# Nanobody mutations against a nicotinamidase-related amidase

The target is a nicotinamidase-related amidase from Burkholderiaceae, and the binder is a 121-residue nanobody. Each chain is numbered sequentially from its first residue.

Target sequence: MTIALLVIDFQKGLVATDPLPGDAASVSANVRELTQRARAARVPVIFVQHEDDTLVPGSEAWQIADAAQAQDRDYFVSKRTPDSYLNTALGATLTQLAIQHVVICGYASEFCVDTTTRRAAANGFTVTLVADAHTTHDPRQAARHGGHDPRASQSDAVEHAQLRPAHHRRANSGYHVLRSVTRHAYCPSRRASSAA

Starting binder sequence: QVQLQESGGGLVQAGGSLRLSCAASGTILSSDSMGWYRQAPGKEREFVAAINWSGSTGYADSVKGRFTISRDNAKNTVYLQMNSLKPEDTAVYYCAVLRQDVVRPKQKWYWGQGTQVTVSS

Predicted starting complex, target first:
Amino acid sequence: MTIALLVIDFQKGLVATDPLPGDAASVSANVRELTQRARAARVPVIFVQHEDDTLVPGSEAWQIADAAQAQDRDYFVSKRTPDSYLNTALGATLTQLAIQHVVICGYASEFCVDTTTRRAAANGFTVTLVADAHTTHDPRQAARHGGHDPRASQSDAVEHAQLRPAHHRRANSGYHVLRSVTRHAYCPSRRASSAA
Amino acid sequence: QVQLQESGGGLVQAGGSLRLSCAASGTILSSDSMGWYRQAPGKEREFVAAINWSGSTGYADSVKGRFTISRDNAKNTVYLQMNSLKPEDTAVYYCAVLRQDVVRPKQKWYWGQGTQVTVSS
């Protein structure tokens, strides 16, 4: 099955500028490992870069974070919505490369990553979401994302995988939904949205 | 192919102003984004300002409120108005053009040769 690595919104202004998102160092190391493995296996690496008034194309904040080791031969797709397919080159690129399976990592876990994951599944792709290679801003939102999420429950067609071998996954003892997909009977309740 | 030539650098007293220009020649696409980076001696090149085709602008935090980027699409020229200059603004300023090919999802950067700005205290 022809695979592509899709790196969502892994941009300096989002993941490499204070305040950093949750687990920024470990997620950055895992994204780097994914891009390295993909290139070694001749798997296409596709970077999706979000544009808005704070992520102006060409600005430092808009650029791919250094940890991902973006290279000229990689693919770069611009987007202006949480959906990486909507009005972008992504769909055509995946078709031209004959991709059937997308492996997804990046930012933000509950937003652009989730939206694009569900869209790819709805478009008929096999989808693997790398549980330890995506993150979100604000630890309170990370905890809220790890609670019951109807979108996650409805995404049984999406496989969650761990990048790190079983030997390394024990470095994190906390309660999280960053692991391989298992049957989710339920999640902890979410806190209210306001903590600001 | 795009060629970029900066001008307008020089020596200025702290608190003064300079206006940099960057003339782009060759084929410039309406989707291209233009901007400025700078590099001080012994430091890495850093972002200063960018403007996309629709006029949206981004600035480094260190220059917000003091610098203004603008572009003249008829002349394929981008400007950087630098006010309230500080000694820490001393650097070589580089014009940049970013092209992201929407047909083939590839990214290409074009750089100028740079112009020196020196701000004395």

Nothing here has been measured in a lab: the structures are computed, and each effect is called from how a structure prediction model rates the interface.

## Trial 1: Gly58 to Leu with Leu98 to Val

Gly58 to Leu with Leu98 to Val, and predicted binding to the target: downward. The starting design remains the incumbent. Binder Gly58, in CDR2, only grazes the target's Val56, while Leu98, in CDR3, packs against the target's Pro57 and Trp62. The model settles on no reliable placement for the double mutant, so its new contacts can't be read. Valine is smaller than leucine and may fill the space beside Pro57 and Trp62 less well, but the two mutations can't be separated.

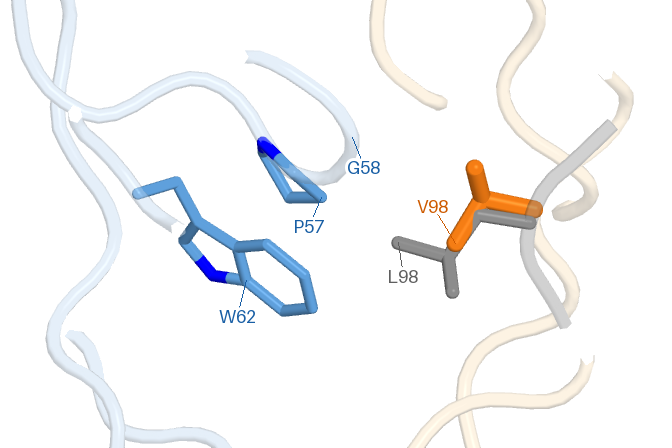
Close-up of Leu98 to Val, laid onto the earlier design's pose, with the old side chain gray, the new one orange and the target's Pro57, Gly58 and Trp62 blue. Here and below, any dashes link polar atoms that lie close in one sampled model; the discussion ignores those that don't recur across predictions.

## Trial 2: Ala50 to Ile with Gln107 to Leu

If Ala50 to Ile and Gln107 to Leu are made together, the binder is predicted to bind the target worse, and the incumbent stays. Ala50, in CDR2, lies lightly against the target loop from Val56 to Ser59. Gln107, in CDR3, hydrogen-bonds to the target's Gln49 and packs against Trp62 and Phe76. The double mutant has no dependable predicted pose. Leucine can't form a side-chain hydrogen bond to Gln49, which may matter, though the pair doesn't show which mutation does the harm.

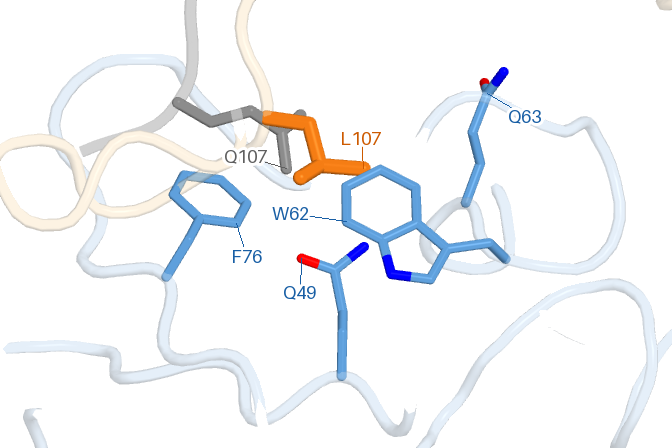
Close-up of Gln107 to Leu, laid onto the earlier design's pose, with the target's Gln49, Trp62, Gln63 and Phe76.

## Trial 3: Ala50 to Trp

Here Ala50 to Trp lowers predicted binding, so the incumbent is kept. The alanine's small methyl group makes only light contact with the target's Val56, Pro57, Gly58 and Ser59. Tryptophan is far larger, and the model no longer places the complex with confidence. The likely reason is size: a side chain this bulky may not fit where alanine sits close to the loop.

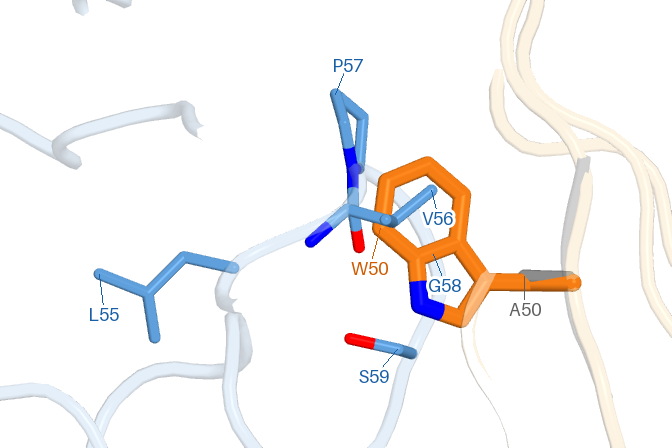
Close-up of Ala50 to Trp, laid onto the earlier design's pose, with the target's Leu55, Val56, Pro57, Gly58 and Ser59.

## Trial 4: Lys106 to Val

The predicted affinity of the binder for the target following Lys106 to Val, with the incumbent as reference, decreases. The mutation is dropped. In CDR3, the Lys106 side chain hydrogen-bonds to the backbone of the target's Arg73 and Asp74 and packs against Tyr75. Valine is shorter and has no polar group, so it can't make those side-chain hydrogen bonds. Their loss probably contributes, although the variant's own pose is too uncertain to show what replaces them.

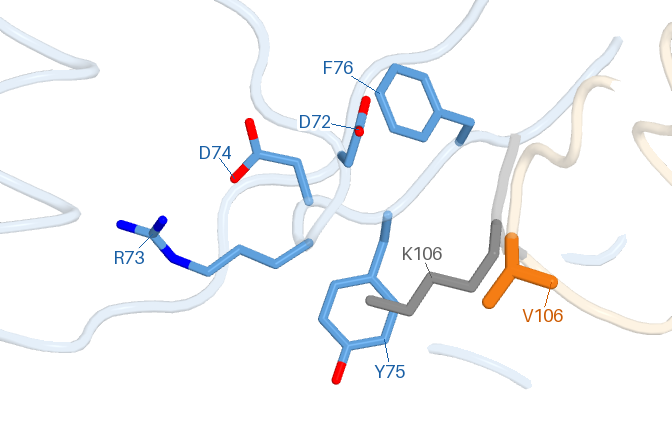
Close-up of Lys106 to Val, with the target's Asp72, Arg73, Asp74, Tyr75 and Phe76.

## Trial 5: Ile51 to Thr with Thr57 to Ser

Owing to Ile51 to Thr and Thr57 to Ser, the complex is predicted to weaken, and the incumbent carries on unchanged. Both residues are in CDR2. Ile51 has no steady contact with the target, and Thr57 only brushes the target's Asp53 and Val56. Neither set of contacts accounts for the drop, and the variant has no trustworthy pose to compare. Which of the two mutations matters stays open.

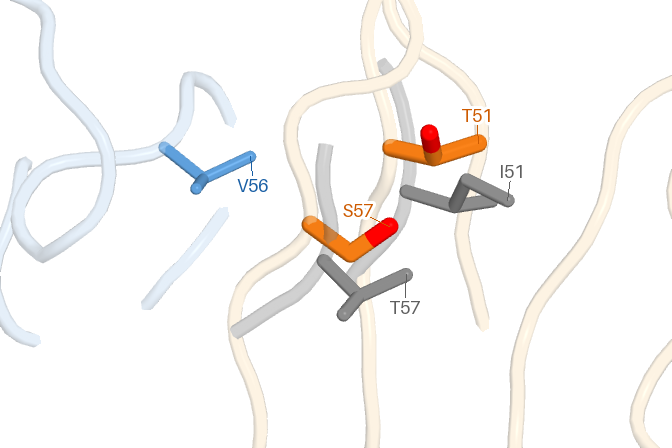
Close-up of Thr57 to Ser and Ile51 to Thr, with the target's Val56.

## Trial 6: Ser33 to Leu

Following Ser33 to Leu, the complex with the target is predicted to be less stable, and the mutation isn't carried forward. Ser33, in CDR1, is small and polar: its side chain hydrogen-bonds to the backbone of the target's Pro57 and also packs against that residue. Leucine is larger and can't make the hydrogen bond, which is a plausible reason for the loss. The model offers no reliable view of where the leucine goes.

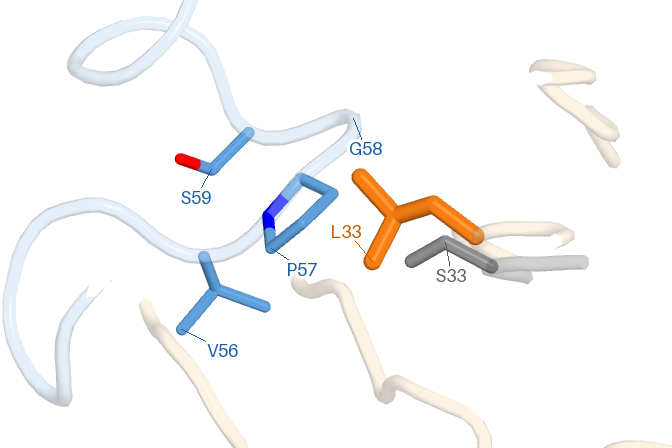
Close-up of Ser33 to Leu, laid onto the earlier design's pose, with the target's Val56, Pro57, Gly58 and Ser59.

## Trial 7: Gln107 to Leu

Gln107 to Leu alone, and predicted binding to the target: downward. The incumbent holds. This is one of the two mutations from trial 2, now isolated, and it is enough by itself to lower the prediction. What Ala50 to Ile adds remains unknown. Gln107 combines a hydrogen bond to the target's Gln49 with packing against Trp62 and Phe76. Leucine could keep some nonpolar contact but not the hydrogen bond, so lost polarity is the likely problem, even though the variant's pose is unsettled.

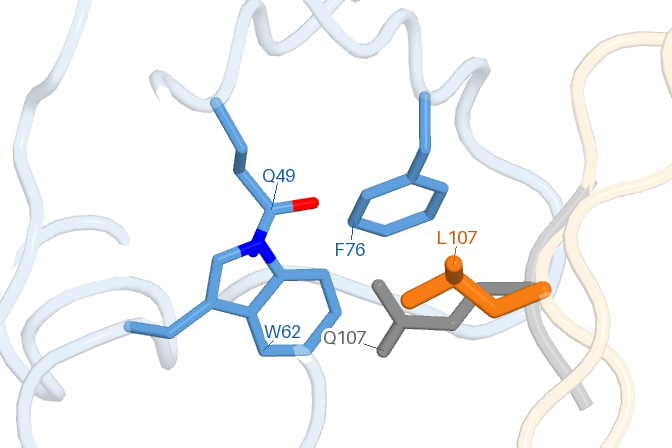
Close-up of Gln107 to Leu, with the target's Gln49, Trp62 and Phe76.

## Trial 8: Pro105 to Ala with Trp109 to Tyr

If Pro105 to Ala and Trp109 to Tyr are made, the binder is predicted to bind the target far better. Both mutations are carried forward, and this double mutant becomes the incumbent.

In CDR3, Pro105 packs against the target's Tyr75 and Thr93 and shares a backbone-to-backbone hydrogen bond with Phe76. Ala105 keeps that bond and the Tyr75 contact but gives up Thr93. Trp109 packs against the target's Gly58, whereas Tyr109 hydrogen-bonds to Gln63. Elsewhere, binder Gln100 stops packing against Phe76. The new polar contact made by Tyr109 may help, but the two mutations arrive together and neither can claim the gain.

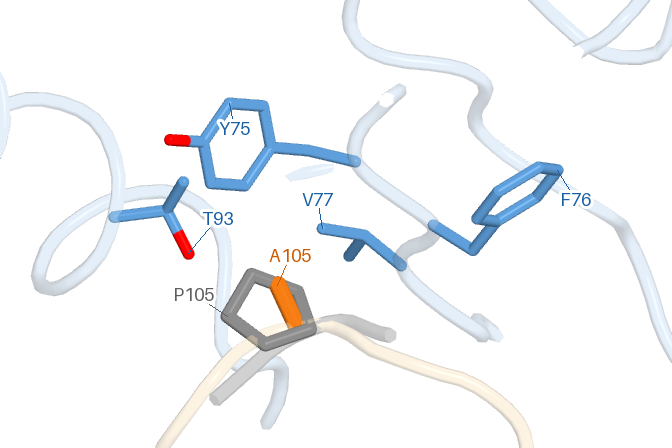
Close-up of Pro105 to Ala, with the target's Tyr75, Phe76, Val77 and Thr93.

## Trial 9: Asn52 to Tyr

Here Asn52 to Tyr lowers predicted binding by a wide margin, and the incumbent from trial 8 stays. Asn52, in CDR2, makes slight contact with the target's Val56 and Pro57. Tyrosine brings a much larger, aromatic side chain to the same spot, and the model loses confidence in the pose. Crowding against the loop is a reasonable inference, but no dependable contacts are available to confirm it.

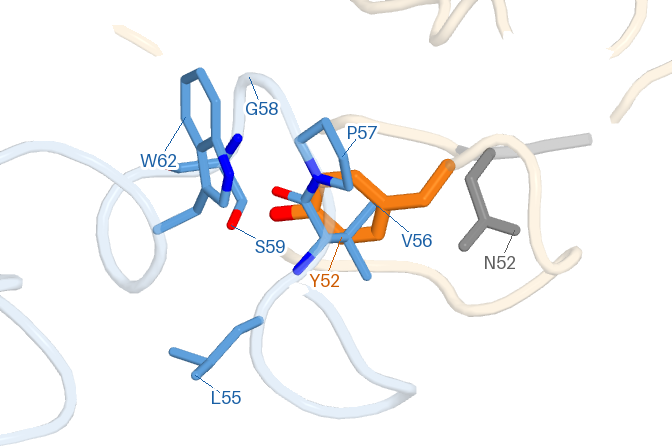
Close-up of Asn52 to Tyr, laid onto the earlier design's pose, with the target's Leu55, Val56, Pro57, Gly58, Ser59 and Trp62.

## Trial 10: Ala105 to Gly with Tyr109 to Phe

The predicted affinity of the binder for the target following Ala105 to Gly and Tyr109 to Phe, with the incumbent as reference, decreases greatly. Neither mutation is kept. Gly105 retains the backbone-to-backbone hydrogen bond with the target's Phe76 but, with no side chain, loses the packing against Tyr75. Phe109 lacks tyrosine's hydroxyl group; it loses the hydrogen bond to Gln63 and packs against the target's Gly58 instead. Either loss could explain the fall, and the trial doesn't separate them.

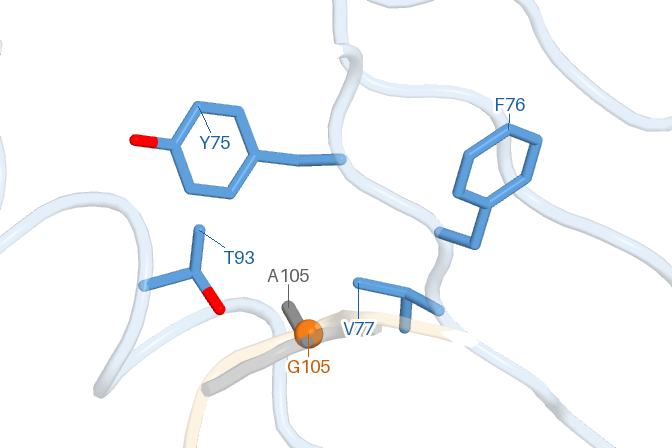
Close-up of Ala105 to Gly, with the target's Tyr75, Phe76, Val77 and Thr93.

## Trial 11: Ala50 to Asn

Owing to Ala50 to Asn, the complex is predicted to weaken greatly, and the incumbent is unchanged. Ala50 still touches the target's Val56, Pro57, Gly58 and Ser59 only lightly. Asparagine is polar and much smaller than the tryptophan of trial 3, yet it too leaves the model without a confident pose. What the two replacements share is being larger than alanine, so limited room remains the simplest inference.

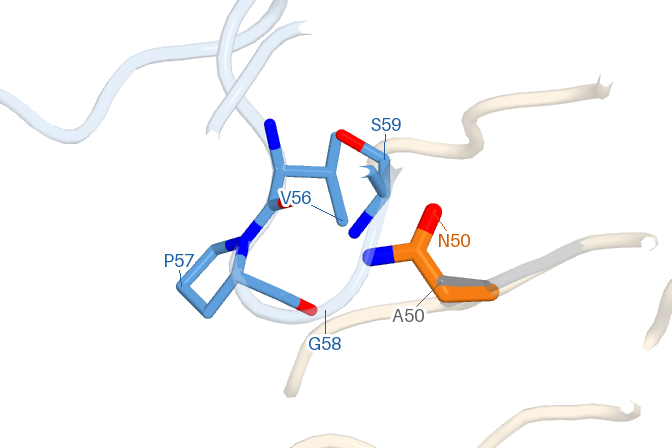
Close-up of Ala50 to Asn, laid onto the earlier design's pose, with the target's Val56, Pro57, Gly58 and Ser59.

## Trial 12: Ser33 to Lys

Following Ser33 to Lys, the complex with the target is predicted to be far less stable, and serine stays in the incumbent. Ser33 holds its hydrogen bond to the backbone of the target's Pro57 and packs against the same residue. Lysine can also form hydrogen bonds, so polarity alone doesn't rescue this position. Its length and positive charge may suit the spot poorly, but the predicted pose is too uncertain to show how.

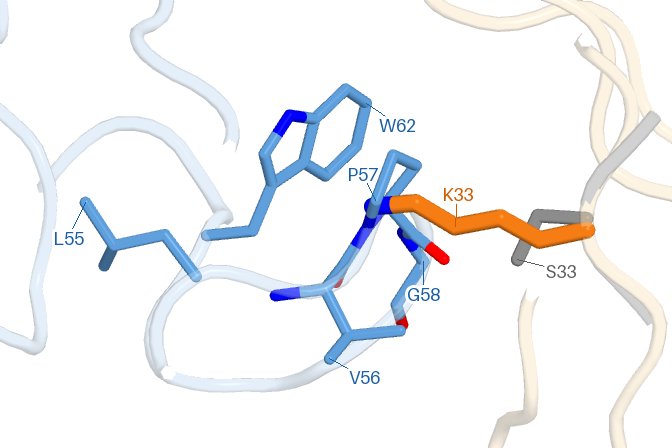
Close-up of Ser33 to Lys, laid onto the earlier design's pose, with the target's Leu55, Val56, Pro57, Gly58 and Trp62.

## Trial 13: Leu98 to Phe with Lys106 to Phe

Leu98 to Phe with Lys106 to Phe, and predicted binding to the target: sharply downward. The incumbent stays. Phe98 keeps leucine's packing against the target's Pro57 and Trp62 and adds Gly58, while binder Gln100 gains packing against Ser78. Phe106, however, loses the hydrogen bonds to the backbone of Arg73 and Asp74 as well as the packing against Tyr75, and merely skims Phe76. The loss of lysine's polar contacts probably outweighs the added packing, though the mutations aren't tested apart.

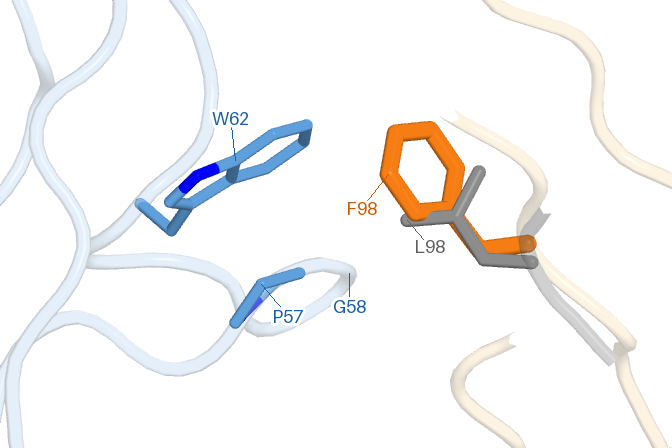
Close-up of Leu98 to Phe, with the target's Pro57, Gly58 and Trp62.

## Trial 14: Ser33 to Ile with Val103 to Leu

If Ser33 to Ile and Val103 to Leu are made, the binder is predicted to bind the target far worse, and both are dropped. Ser33 has its hydrogen bond and packing at the target's Pro57; Val103, in CDR3, just reaches Gln96. The pose of the double mutant can't be trusted. Isoleucine, like the leucine of trial 6, can't replace serine's hydrogen bond, which may be part of the cause. The share due to Val103 to Leu is unknown.

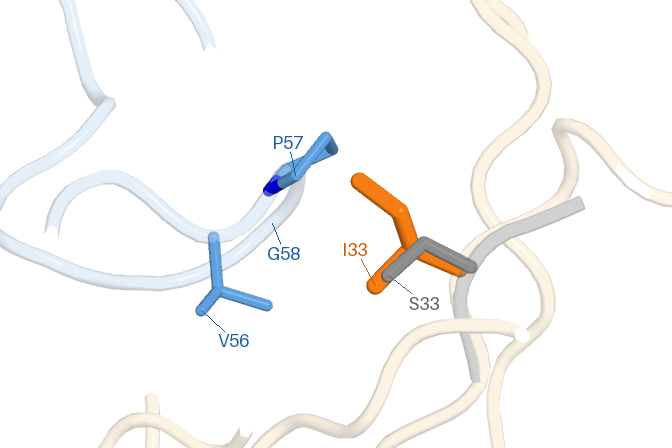
Close-up of Ser33 to Ile, laid onto the earlier design's pose, with the target's Val56, Pro57 and Gly58.

## Trial 15: Arg104 to Asn

Here Arg104 to Asn raises predicted binding. It is carried forward, and the incumbent now has Ala105, Tyr109 and Asn104. The arginine, in CDR3, makes only marginal contact with the target's Tyr75, and the asparagine does the same. The mutation removes a positive charge and shortens the side chain, but the contacts don't explain why the prediction improves.

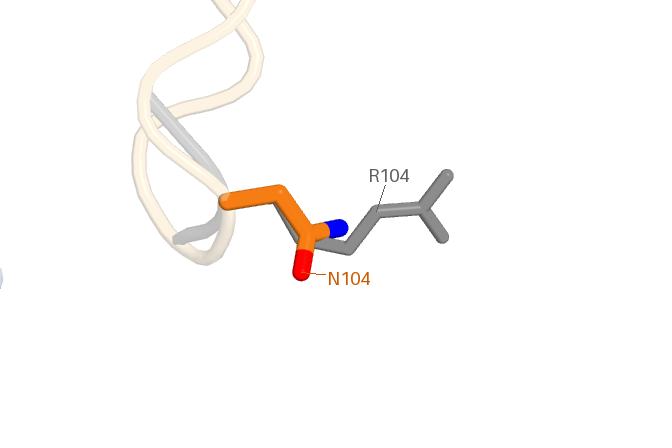
Close-up of Arg104 to Asn, with no target residue close enough to be drawn.

## Trial 16: Lys106 to Arg

The predicted affinity of the binder for the target following Lys106 to Arg, with the incumbent as reference, decreases greatly. Lysine is retained. This is the mildest change tried at the position: the positive charge stays, and so do the hydrogen bonds to the backbone of the target's Arg73 and Asp74 and the packing against Tyr75. The listed contacts are the same, so they don't account for the result. Arginine's bulkier end group may fit less well, but that is only a guess.

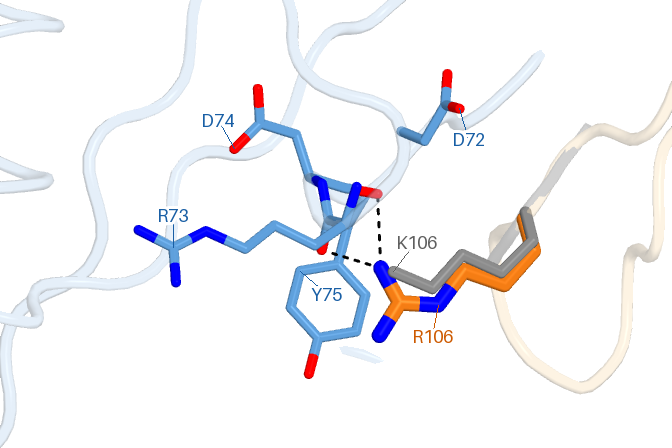
Close-up of Lys106 to Arg, with the target's Asp72, Arg73, Asp74 and Tyr75.

## Trial 17: Gln100 to Arg

Owing to Gln100 to Arg, the complex is predicted to weaken, and the incumbent keeps its glutamine. Gln100, in CDR3, hydrogen-bonds to the target's Ser78. Arg100 preserves that bond, adds a salt bridge with Glu51 and packs against Pro57. At the same time, the neighboring binder residue Gln107 loses its hydrogen bond to Gln49 and its packing against Trp62. The new charge pairing apparently doesn't make up for what Gln107 gives up.

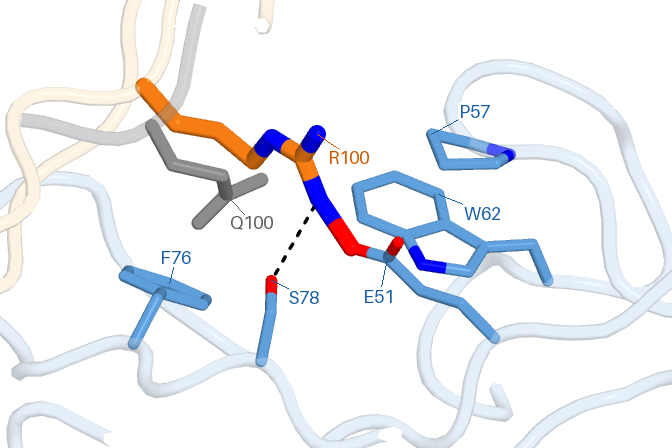
Close-up of Gln100 to Arg, with the target's Glu51, Pro57, Trp62, Phe76 and Ser78.

## Trial 18: Gln100 to Leu

Following Gln100 to Leu, the complex with the target is predicted to be less stable, and the mutation isn't kept. Leu100 packs against the target's Trp62 but can't make glutamine's hydrogen bond to Ser78. Exchanging a polar contact for a nonpolar one is the likely cost here.

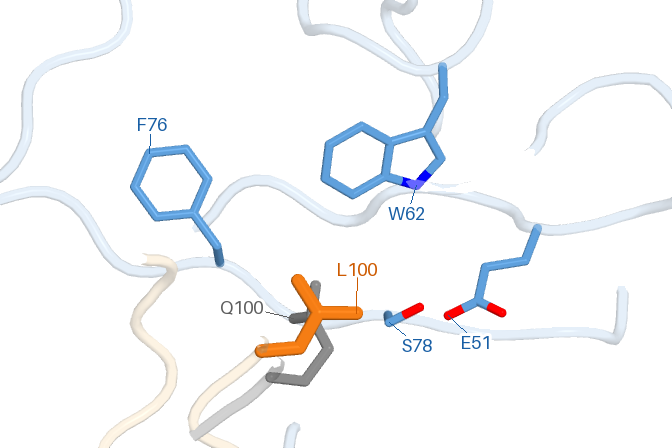
Close-up of Gln100 to Leu, with the target's Glu51, Trp62, Phe76 and Ser78.

## The best design

The best design overall is the incumbent from trial 15, which differs from the start by Arg104 to Asn, Pro105 to Ala and Trp109 to Tyr, all in CDR3. It is predicted to bind far better than the starting design, and its computed interface is confident.

Final binder sequence: QVQLQESGGGLVQAGGSLRLSCAASGTILSSDSMGWYRQAPGKEREFVAAINWSGSTGYADSVKGRFTISRDNAKNTVYLQMNSLKPEDTAVYYCAVLRQDVVNAKQKYYWGQGTQVTVSS

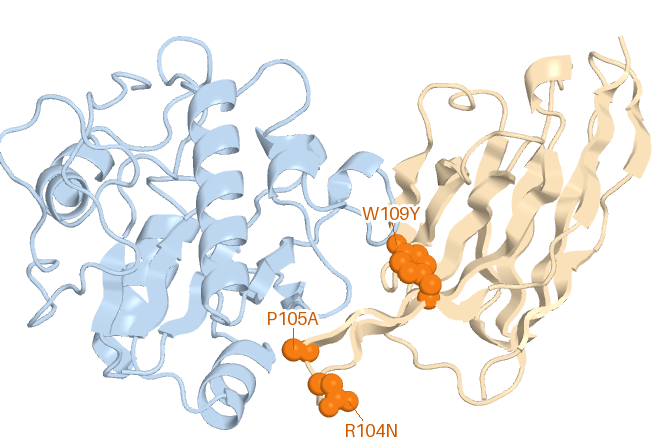
The whole final complex, with the target pale blue, the binder pale orange and the side chains that differ from the start shown as orange spheres.

## What this target wants from a binder

The predictions favor a CDR3 that lies along the target's strand from Tyr75 to Ser78 with polar side chains at set points. Position 106 favors lysine, which reaches the backbone of Arg73 and Asp74; even arginine, with the same listed contacts, scores far worse. Position 107 favors glutamine, which pairs a hydrogen bond to Gln49 with packing against Trp62 and Phe76. Position 100 also favors glutamine, bonded to Ser78: leucine loses that bond, and arginine keeps it but disturbs Gln107.

At position 105 a small side chain looks best, with alanine in the best design, and at 109 tyrosine, which can hydrogen-bond to Gln63. These two positions always change together, so their separate worth is unsettled. Asparagine at 104 is favored over arginine for reasons the contacts don't reveal. Leucine at 98 packs well against Pro57 and Trp62, but its replacements are tried only alongside other mutations.

Around the target's loop from Val56 to Ser59, the predictions favor small side chains. Serine at 33 bonds to the backbone of Pro57, and leucine, lysine and, in a pair, isoleucine all do worse. Alanine at 50 outdoes tryptophan and asparagine, and asparagine at 52 outdoes tyrosine.

The things to avoid, then, are bulk against that loop, nonpolar replacements for the hydrogen-bonding residues of CDR3, and the assumption that an added contact, even a salt bridge, must improve the whole.